A tryptophan, set in a strand and joined by an isoleucine and a leucine, marks a hydrophobic patch on dephospho-CoA kinase from Thermoactinomycetaceae, the target of this nanobody. All structures and outcomes here come from computation rather than measurement.

Target sequence: MIIGLTGGIATGKSTVSKMFQERGAKIIDADQIARLVVEPETEGLQQVVAAFGEGVLDSQGRLNRKALADIIFHNPNARQRLNTILHPLIRTEMKRQTAEFQRENVEAVIIWDVPLLFESGLTQLVEKVIVVYIPESLQIMRLMERDQLSEREAKARLGAQLSIEEKKKMADFVIDNSQPVLHTERQVDQLWNYLALKNG

Starting nanobody: EVQLVESGGGLVQAGESLRLSCAASGSISNVSKMGWYRQPPGKQREGVAAIYSWGNTAYAESVKGRFAISKANAKNTVYLQMNSLRPEDTAVYYCKVVPNGIDYWGQGTQVTVSS

Computed backbone of the complex, before any changes:
Amino acid sequence: MIIGLTGGIATGKSTVSKMFQERGAKIIDADQIARLVVEPETEGLQQVVAAFGEGVLDSQGRLNRKALADIIFHNPNARQRLNTILHPLIRTEMKRQTAEFQRENVEAVIIWDVPLLFESGLTQLVEKVIVVYIPESLQIMRLMERDQLSEREAKARLGAQLSIEEKKKMADFVIDNSQPVLHTERQVDQLWNYLALKNG
Amino acid sequence: EVQLVESGGGLVQAGESLRLSCAASGSISNVSKMGWYRQPPGKQREGVAAIYSWGNTAYAESVKGRFAISKANAKNTVYLQMNSLRPEDTAVYYCKVVPNGIDYWGQGTQVTVSS
């Protein structure tokens, strides 16, 4: 079965992903794949260079992520062009890794760990969606502490995505990570037993 | 709401073939996963084959090379071609679809393979 796992900024999605992995879930990490598809000598890097020029390369022919970020930071058209290049490559690799796990076990529980699952339009490729949830006020507090941000800066980062409350409404399952880790782990145990024992 | 109707089960001899069909009441073109499961006599239900919206397929080890899953979106139908049937393949076969995060199951069709 293919399960989408997502959350919002500072919701603790990585903690929940690890809890599922420890129980036997196969994790496919979209952020890791996004880096993989633009490694040196990849088709992805060639397409990024063709679109944005060789100025996005470092002296060793690797993607200079800062140079690319500077190009797209205030340019919505450039961000969209980059996403049009990267999204198909990321989806193809996620499907390839999924096929590897399925060849080993048709009943494998495979988690697509995708921070921007809804925003990237990937929900139609998964069977069910898990949202790691905390209240927005707690997201702001945790982001301010983690990244040393003002409240204004933290709110601006949250505003760049769908709200966590909107994501919660669209979820098939919600893991509440607003309380101590043992409470989160009990929810993961209950959901894992449901997913692993219900024939996918 | 989706309704599923399985057909094509029956009694066959070992080595023969059957083709199961699962007709859906609605469009299956956007369904992320469709699958066949079976429940052998006195055993738990087990996964047999799956097909995903992008065409990827997966099979239980016990049926690899003998069974093939396919779909016809225009007919809203999922198929299971079962070749070289064995007595161990005797089970009630169920189809499942997951259109919007909700599991829909068929009523099942009996397959009995005599030696």
């Amino acid at each position: 079965m293919i399960i989408g796992l997502t959350g919002g900024i500072a919701t603790g999605k990585s903690t929940v992903s690890k809890m599922f992995q420890e129980r036997g879930a196969k994790i496919i990490d979209a952020d890791q794949i996004a880096r993989l598809v633009v490694e040196p000598e990849t088709e992805g890097l060639q397409q990024v260079v063709a679109a944005f020029g060789e100025g996005v390369l470092d002296s060793q022919g690797r993607l200079n992520r800062k140079a690319l970020a500077d190009i797209i930071f205030h340019n919505p058209n450039a961000r969209q062009r980059l996403n049009t290049i990267l999204h198909p490559l990321i989806r193809t690799e996620m499907k390839r890794q999924t096929a590897e796990f399925q060849r080993e076990n048709v009943e494998a529980v495979i988690i697509w760990d995708v921070p921007l699952l809804f925003e990237s339009g990937l929900t139609q490729l998964v069977e069910k969606v898990i949202v790691v949830y905390i209240p927005e006020s707690l997201q702001i507090m945790r982001l301010m502490e983690r990244d040393q941000l003002s409240e204004r800066e933290a709110k601006a980062r949250l505003g760049a995505q769908l709200s966590i409350e909107e994501k919660k409404k669209m979820a098939d399952f919600v893991i509440d990570n607003s309380q101590p880790v043992l409470h989160t782990e009990r929810q993961v145990d209950q959901l894992w037993n449901y997913l692993a024992l219900k024939n996918g | 709401e989706v309704q599923l109707v399985e057909s094509g089960g029956g009694l066959v001899q070992a080595g023969e073939s059957l083709r199961l069909s699962c007709a859906a009441s609605g469009s299956i073109s956007n369904v992320s996963k469709m699958g066949w499961y079976r429940q052998p006599p006195g055993k738990q239900r087990e996964g047999v084959a799956a097909i995903y919206s992008w065409g990827n397929t997966a099979y239980a080890e016990s049926v690899k090379g003998r069974f093939a899953i396919s779909k016809a979106n225009a007919k809203n139908t999922v198929y299971l071609q079962m070749n070289s049937l064995r007595p161990e393949d005797t089970a009630v076969y169920y189809c499942k679809v997951v259109p919007n995060g909700i599991d829909y199951w068929g009523q099942g069709t009996q397959v009995t393979v005599s030696s």

Numbering is sequential along each chain and follows no antibody scheme. The binder's Trp54, in CDR2, rests against that patch, formed by the target's Trp112, Ile2, Leu125 and Lys95. Other CDR2 residues meet the target's helical Gln102, while CDR1 and CDR3 reach its Glu127 and Lys128. Each variant is built on the best design so far, called the template, and compared with it.

With the starting template as the baseline, Lys33Arg + Asp103Lys sharply lowers predicted affinity. In the template, CDR1's Lys33 forms a salt bridge with the target's Glu127, and CDR3's Asp103 forms one with its Lys128. The variant cannot be placed reliably. Arginine keeps its charge, but lysine at 103 would face a like charge, a plausible cause that this pair cannot isolate.

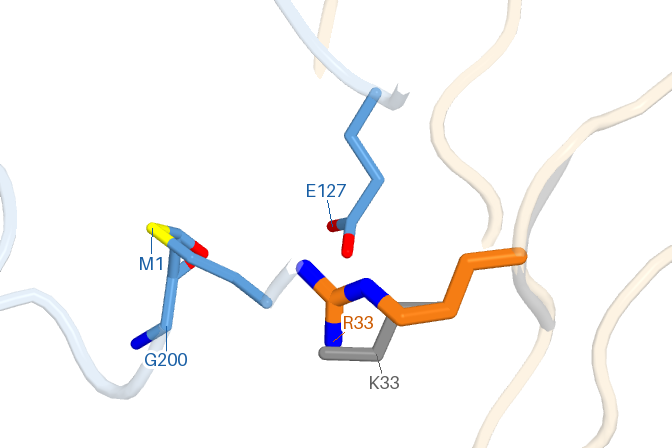
Lys33Arg, with the variant laid onto the earlier pose near target Met1, Glu127 and Gly200, shows the old side chain in gray, the new in orange and the target's residues in blue. In every panel, a dashed line is a polar contact in that particular model; the discussion ignores those that don't recur across predictions.

If you make Ser32Ala + Asn56Gln, predicted binding goes up substantially. In CDR1, Ala32 gives up serine's hydrogen bond to the backbone of target Val126 but still nestles against Leu125 and Val126, nonpolar neighbours that suit a methyl group. In CDR2, the longer Gln56 keeps the hydrogen bond to target Gln102 and also reaches Ala99, while the binder's Ala58 loses touch with target Val106. Either replacement could supply the gain, and both enter the template.

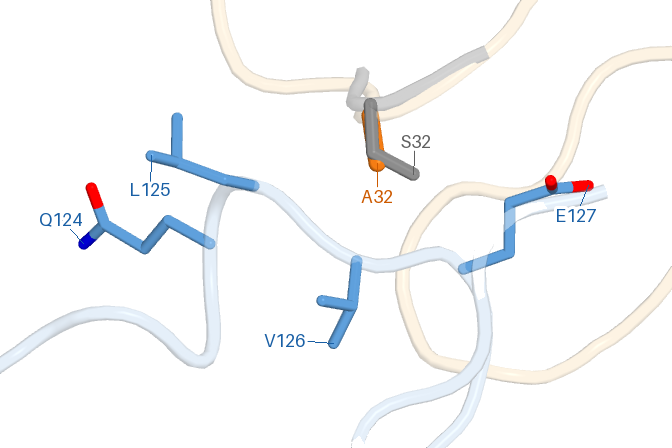
Ser32Ala is shown beside target Gln124, Leu125, Val126 and Glu127.

Applied to this binder, Tyr52Phe + Ile102Glu is predicted to be highly detrimental. CDR2's Tyr52 lies against the target's Ile2 and Gln102 and hydrogen-bonds to the latter, while CDR3's Ile102 only grazes target Lys128. The variant adopts another pose, with Phe52 against target Trp192 and Ala196 and Glu102 making no lasting contact. Losing the hydroxyl may unseat the binder, though the added charge could also contribute.

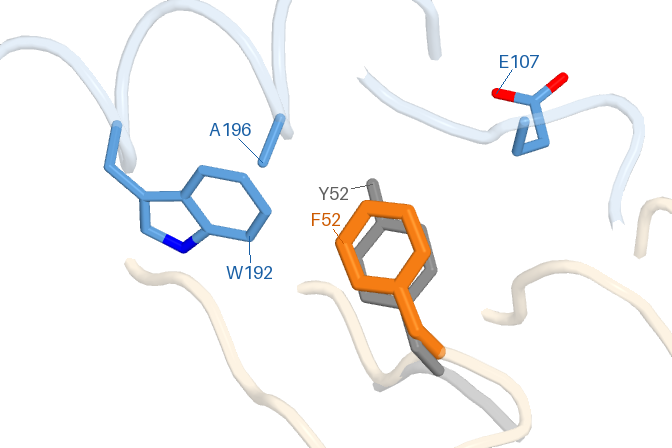
Tyr52Phe is shown near target Glu107, Trp192 and Ala196, with the old binder laid onto the new pose.

For Val98His, the computed effect on binding is strongly unfavorable. Val98, in CDR3, sits against target Glu127, and with histidine no dependable pose emerges. A larger, polar ring may not fit where the compact valine does.

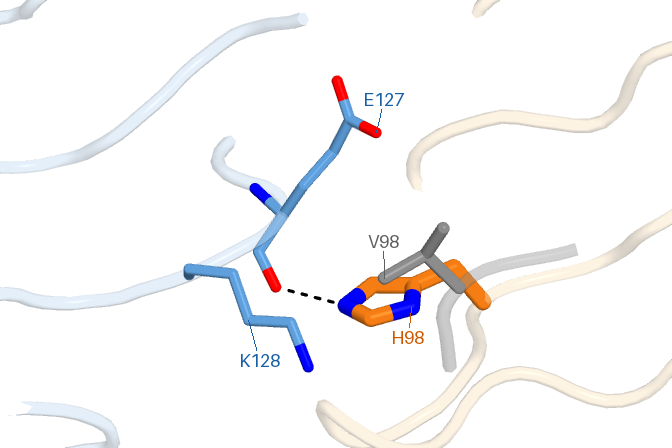
Val98His is shown with target Glu127 and Lys128.

Relative to the template, Ser53Lys makes the nanobody a better predicted binder. Ser53, in CDR2, hardly reaches target Leu125, whereas lysine hydrogen-bonds to target Gln124. Its long, flexible chain apparently brings a donor to a partner beyond serine's range. Lys53 joins the template.

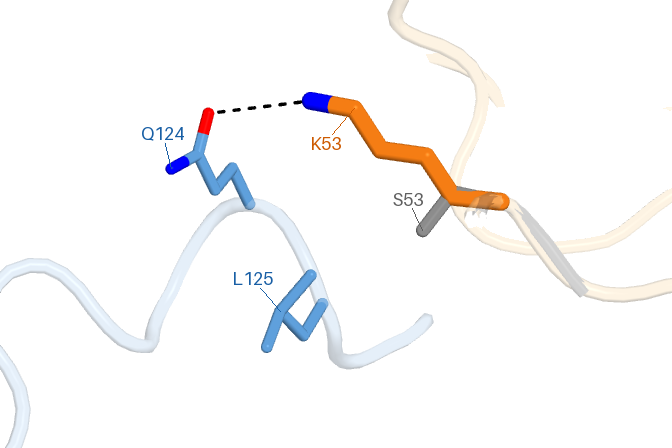
Ser53Lys is shown with target Gln124 and Leu125.

Against this updated baseline, Tyr52His greatly reduces predicted affinity. Tyrosine's contacts with target Ile2 and Gln102 give way to an uncertain placement. Histidine is aromatic and can hydrogen-bond, but is probably too short to serve both partners.

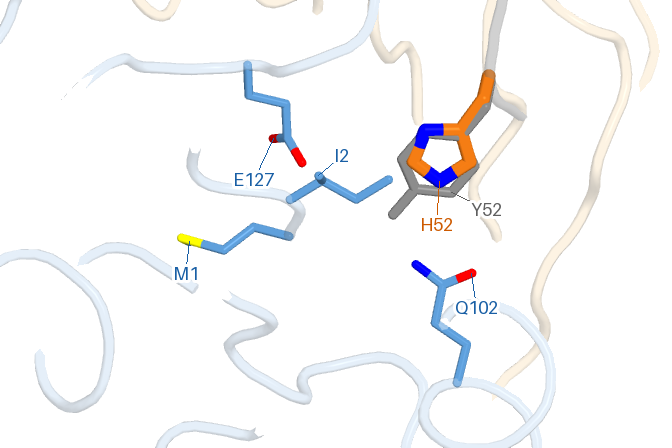
Tyr52His is shown with the variant laid onto the earlier pose, near target Met1, Ile2, Gln102 and Glu127.

If you make Tyr52Ser, modelled binding drops steeply, and the complex has no well-defined arrangement. Serine retains a hydroxyl, but without the ring it would neither cover target Ile2 nor be likely to reach Gln102.

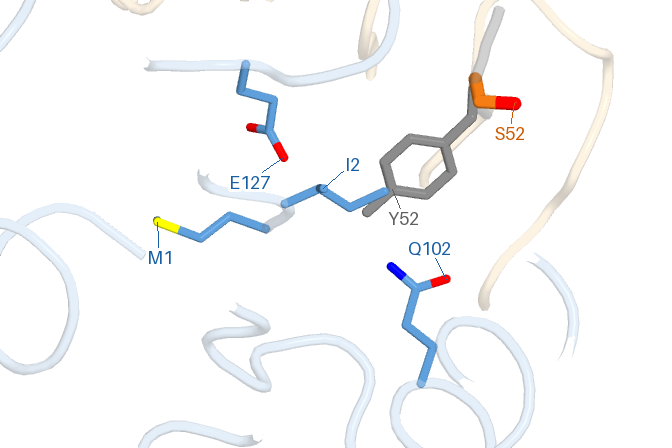
Tyr52Ser is shown with the variant laid onto the earlier pose, near target Met1, Ile2, Gln102 and Glu127.

Lys53Asn is predicted to be detrimental to binding. Asparagine still hydrogen-bonds to target Gln124, now through that residue's backbone, and the binder's Gly101 loses its backbone hydrogen bond to target Glu127. The shorter side chain may need a slight shift of the binder to find a partner, at a cost elsewhere.

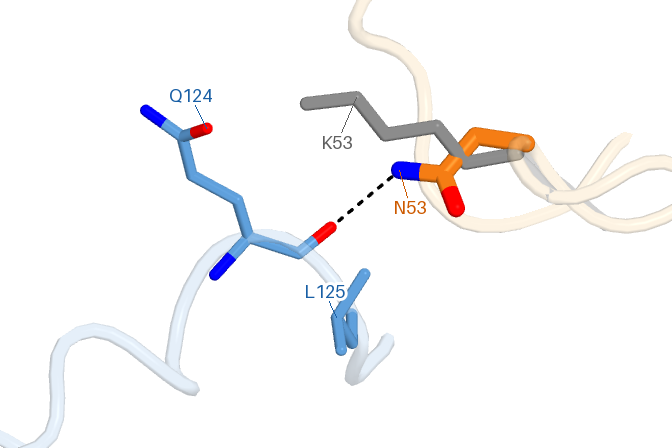
Lys53Asn is shown with target Gln124 and Leu125.

The computed effect of Ile102Phe is unfavorable for binding. Both side chains merely brush target Lys128, so the larger ring gains nothing, and the contacts leave the decline unexplained.

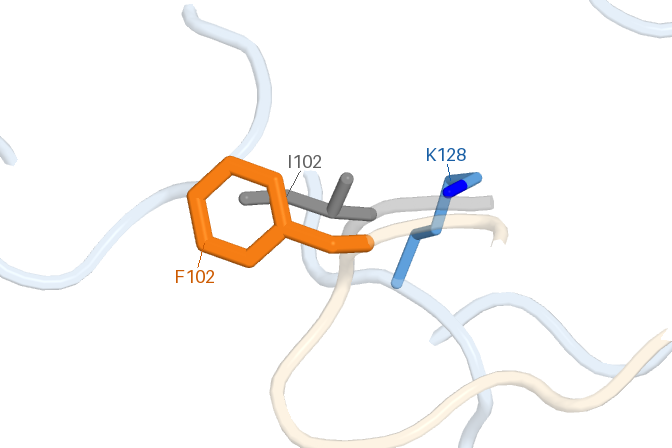
Ile102Phe is shown beside target Lys128.

Compared with the template, Gly101Ser yields a much poorer predicted binder. This CDR3 glycine uses its backbone to hydrogen-bond with target Glu127 and Lys128, and the serine variant finds no convincing pose. Glycine permits close approach and unusual backbone angles, either of which a side chain could spoil.

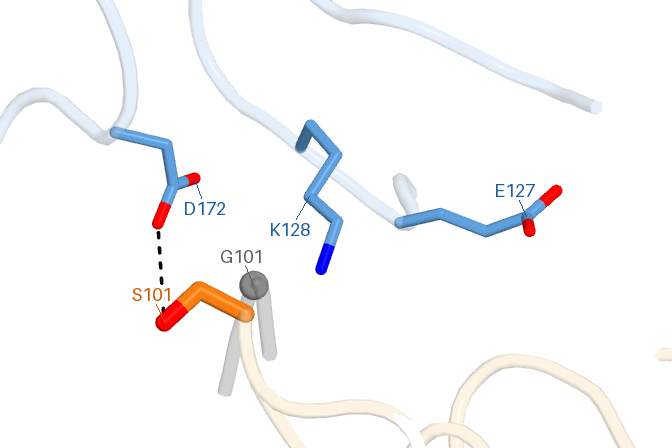
Gly101Ser is shown with target Glu127, Lys128 and Asp172.

Tyr52Arg lowers predicted affinity far below the baseline, leaving the binder's placement unresolved. Arginine has length and hydrogen-bond donors, but a flexible, charged chain seems a poor substitute for a ring against the target's nonpolar Ile2.

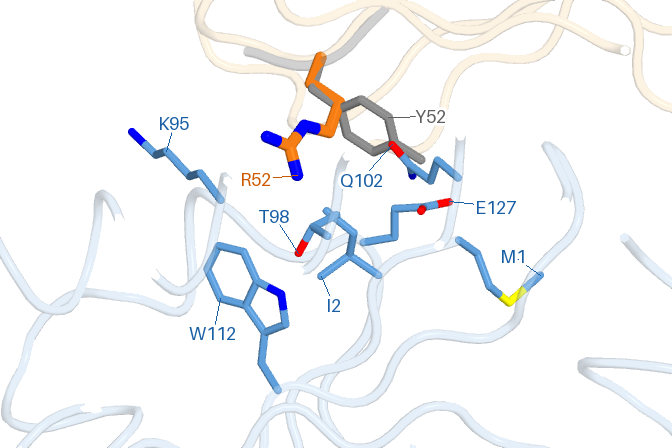
Tyr52Arg is shown with the variant laid onto the earlier pose, among target residues including Ile2, Gln102, Trp112 and Glu127.

If you make Lys33Leu + Tyr59Phe, expected binding falls markedly. Leucine cannot form lysine's salt bridge with target Glu127, while CDR2's Tyr59 has only marginal contact with target Val106 to lose. No reliable complex results. The missing charge is the likelier cause, although the replacements are not tested apart.

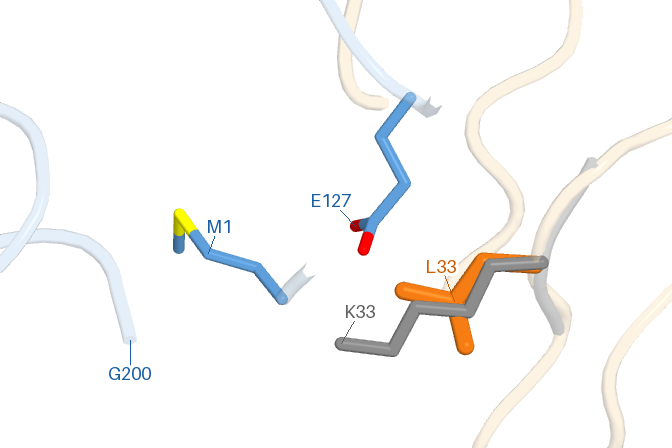
Lys33Leu is shown with the variant laid onto the earlier pose, near target Met1, Glu127 and Gly200.

Applied to the template, Pro99Ser is predicted to be beneficial. Neither residue at this CDR3 position touches the target consistently. Elsewhere, Ala32 loses its contacts with target Leu125 and Val126, and Gln56 its hydrogen bond to target Gln102, so the contacts do not explain the gain. Removing proline's constraint may let the loop settle more comfortably. Ser99 is carried forward.

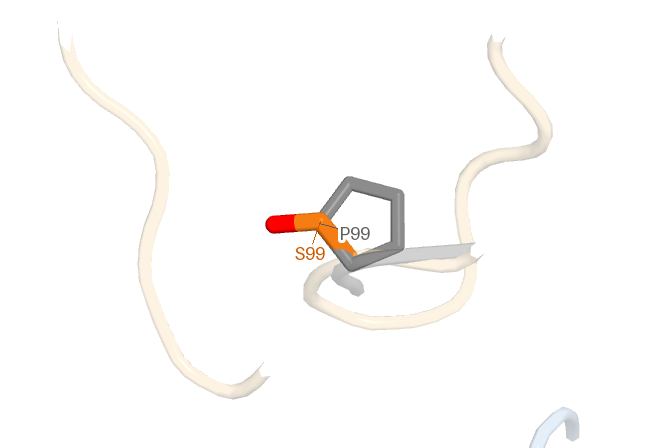
Pro99Ser is shown with no target residue close enough to be drawn.

For Ile102Pro + Asp103Arg, the modelled effect is very unfavorable. The pose changes: the binder's Arg103 pairs with target Glu107, where aspartate pairs with Lys128, and Pro102 lacks even isoleucine's glancing contact. Charge reversal and a stiffened backbone could both contribute, and the new salt bridge does not compensate.

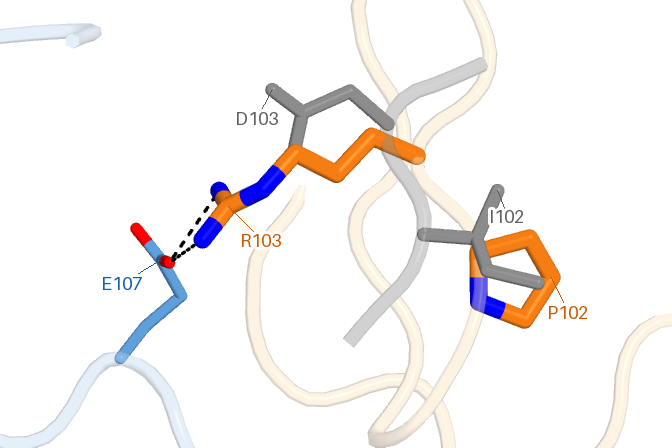
Asp103Arg and Ile102Pro are shown with target Glu107, the old binder laid onto the new pose.

Relative to the template, Asn30Val makes a far weaker predicted binder. In CDR1, asparagine only skims target Gln124, whereas valine presses against it, and the binder's Tyr52 gains a hydrogen bond to target Glu127. These added contacts do not account for the loss; perhaps branched valine distorts the loop.

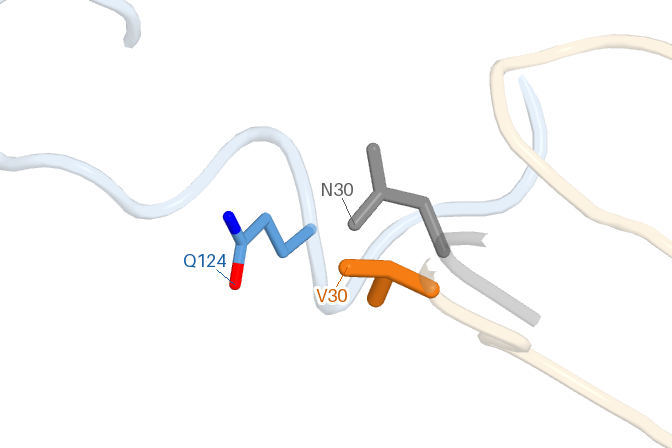
Asn30Val is shown beside target Gln124.

With the template as the baseline, Asp103Leu severely reduces predicted affinity. Leucine is similar in shape to aspartate but cannot form its salt bridge with target Lys128, and the variant has no trustworthy pose. Made alone, this replacement suggests that losing the carboxylate is costly even without reversing the charge.

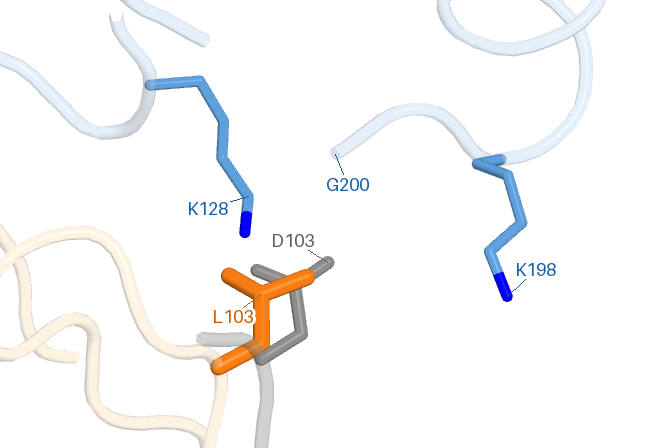
Asp103Leu is shown with target Lys128, Lys198 and Gly200.

The best design overall carries Ser32Ala + Ser53Lys + Asn56Gln + Pro99Ser. It is predicted to bind far better than the starting nanobody, with a confidently modelled interface.

Final nanobody: EVQLVESGGGLVQAGESLRLSCAASGSISNVAKMGWYRQPPGKQREGVAAIYKWGQTAYAESVKGRFAISKANAKNTVYLQMNSLRPEDTAVYYCKVVSNGIDYWGQGTQVTVSS

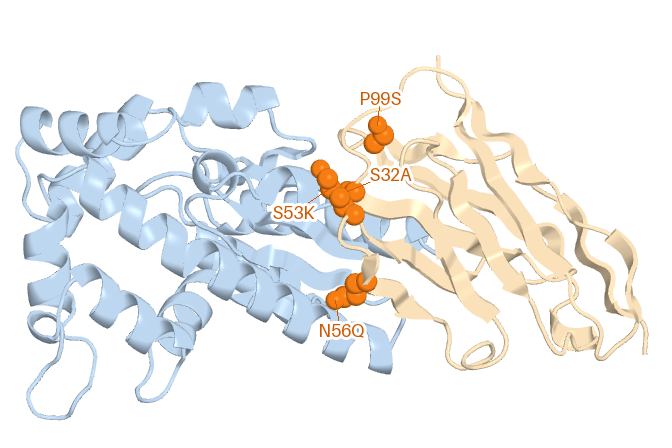
The whole final complex is shown with the target in pale blue, the binder in pale orange and the side chains that differ from the start as orange spheres.

On this target, the predictions favor aromatic CDR2 residues over the hydrophobic patch, with complementary charges nearby. The binder's Tyr52 offers both a ring for target Ile2 and a hydrogen bond for Gln102. Its Trp54 covers the patch around Trp112, though that position is never varied. The target's Glu127 and Lys128 are best met by Lys33 and Asp103, with compact Val98 and side-chain-free Gly101 alongside; the evidence for Lys33 comes only from paired replacements. The framework's Gly47 and Lys64, also untested, add hydrogen bonds to target Glu107 and Arg103.

At the margins, the predictions favor a long donor at binder position 53 for target Gln124, Ala32 together with Gln56, and serine over proline at 99. They argue against replacing Tyr52, removing or reversing the paired charges, enlarging positions 98, 101 or 102, and putting valine at 30. Extra contacts alone do not ensure better predicted binding, and the variants that improve on their templates all keep this central arrangement of rings and charges.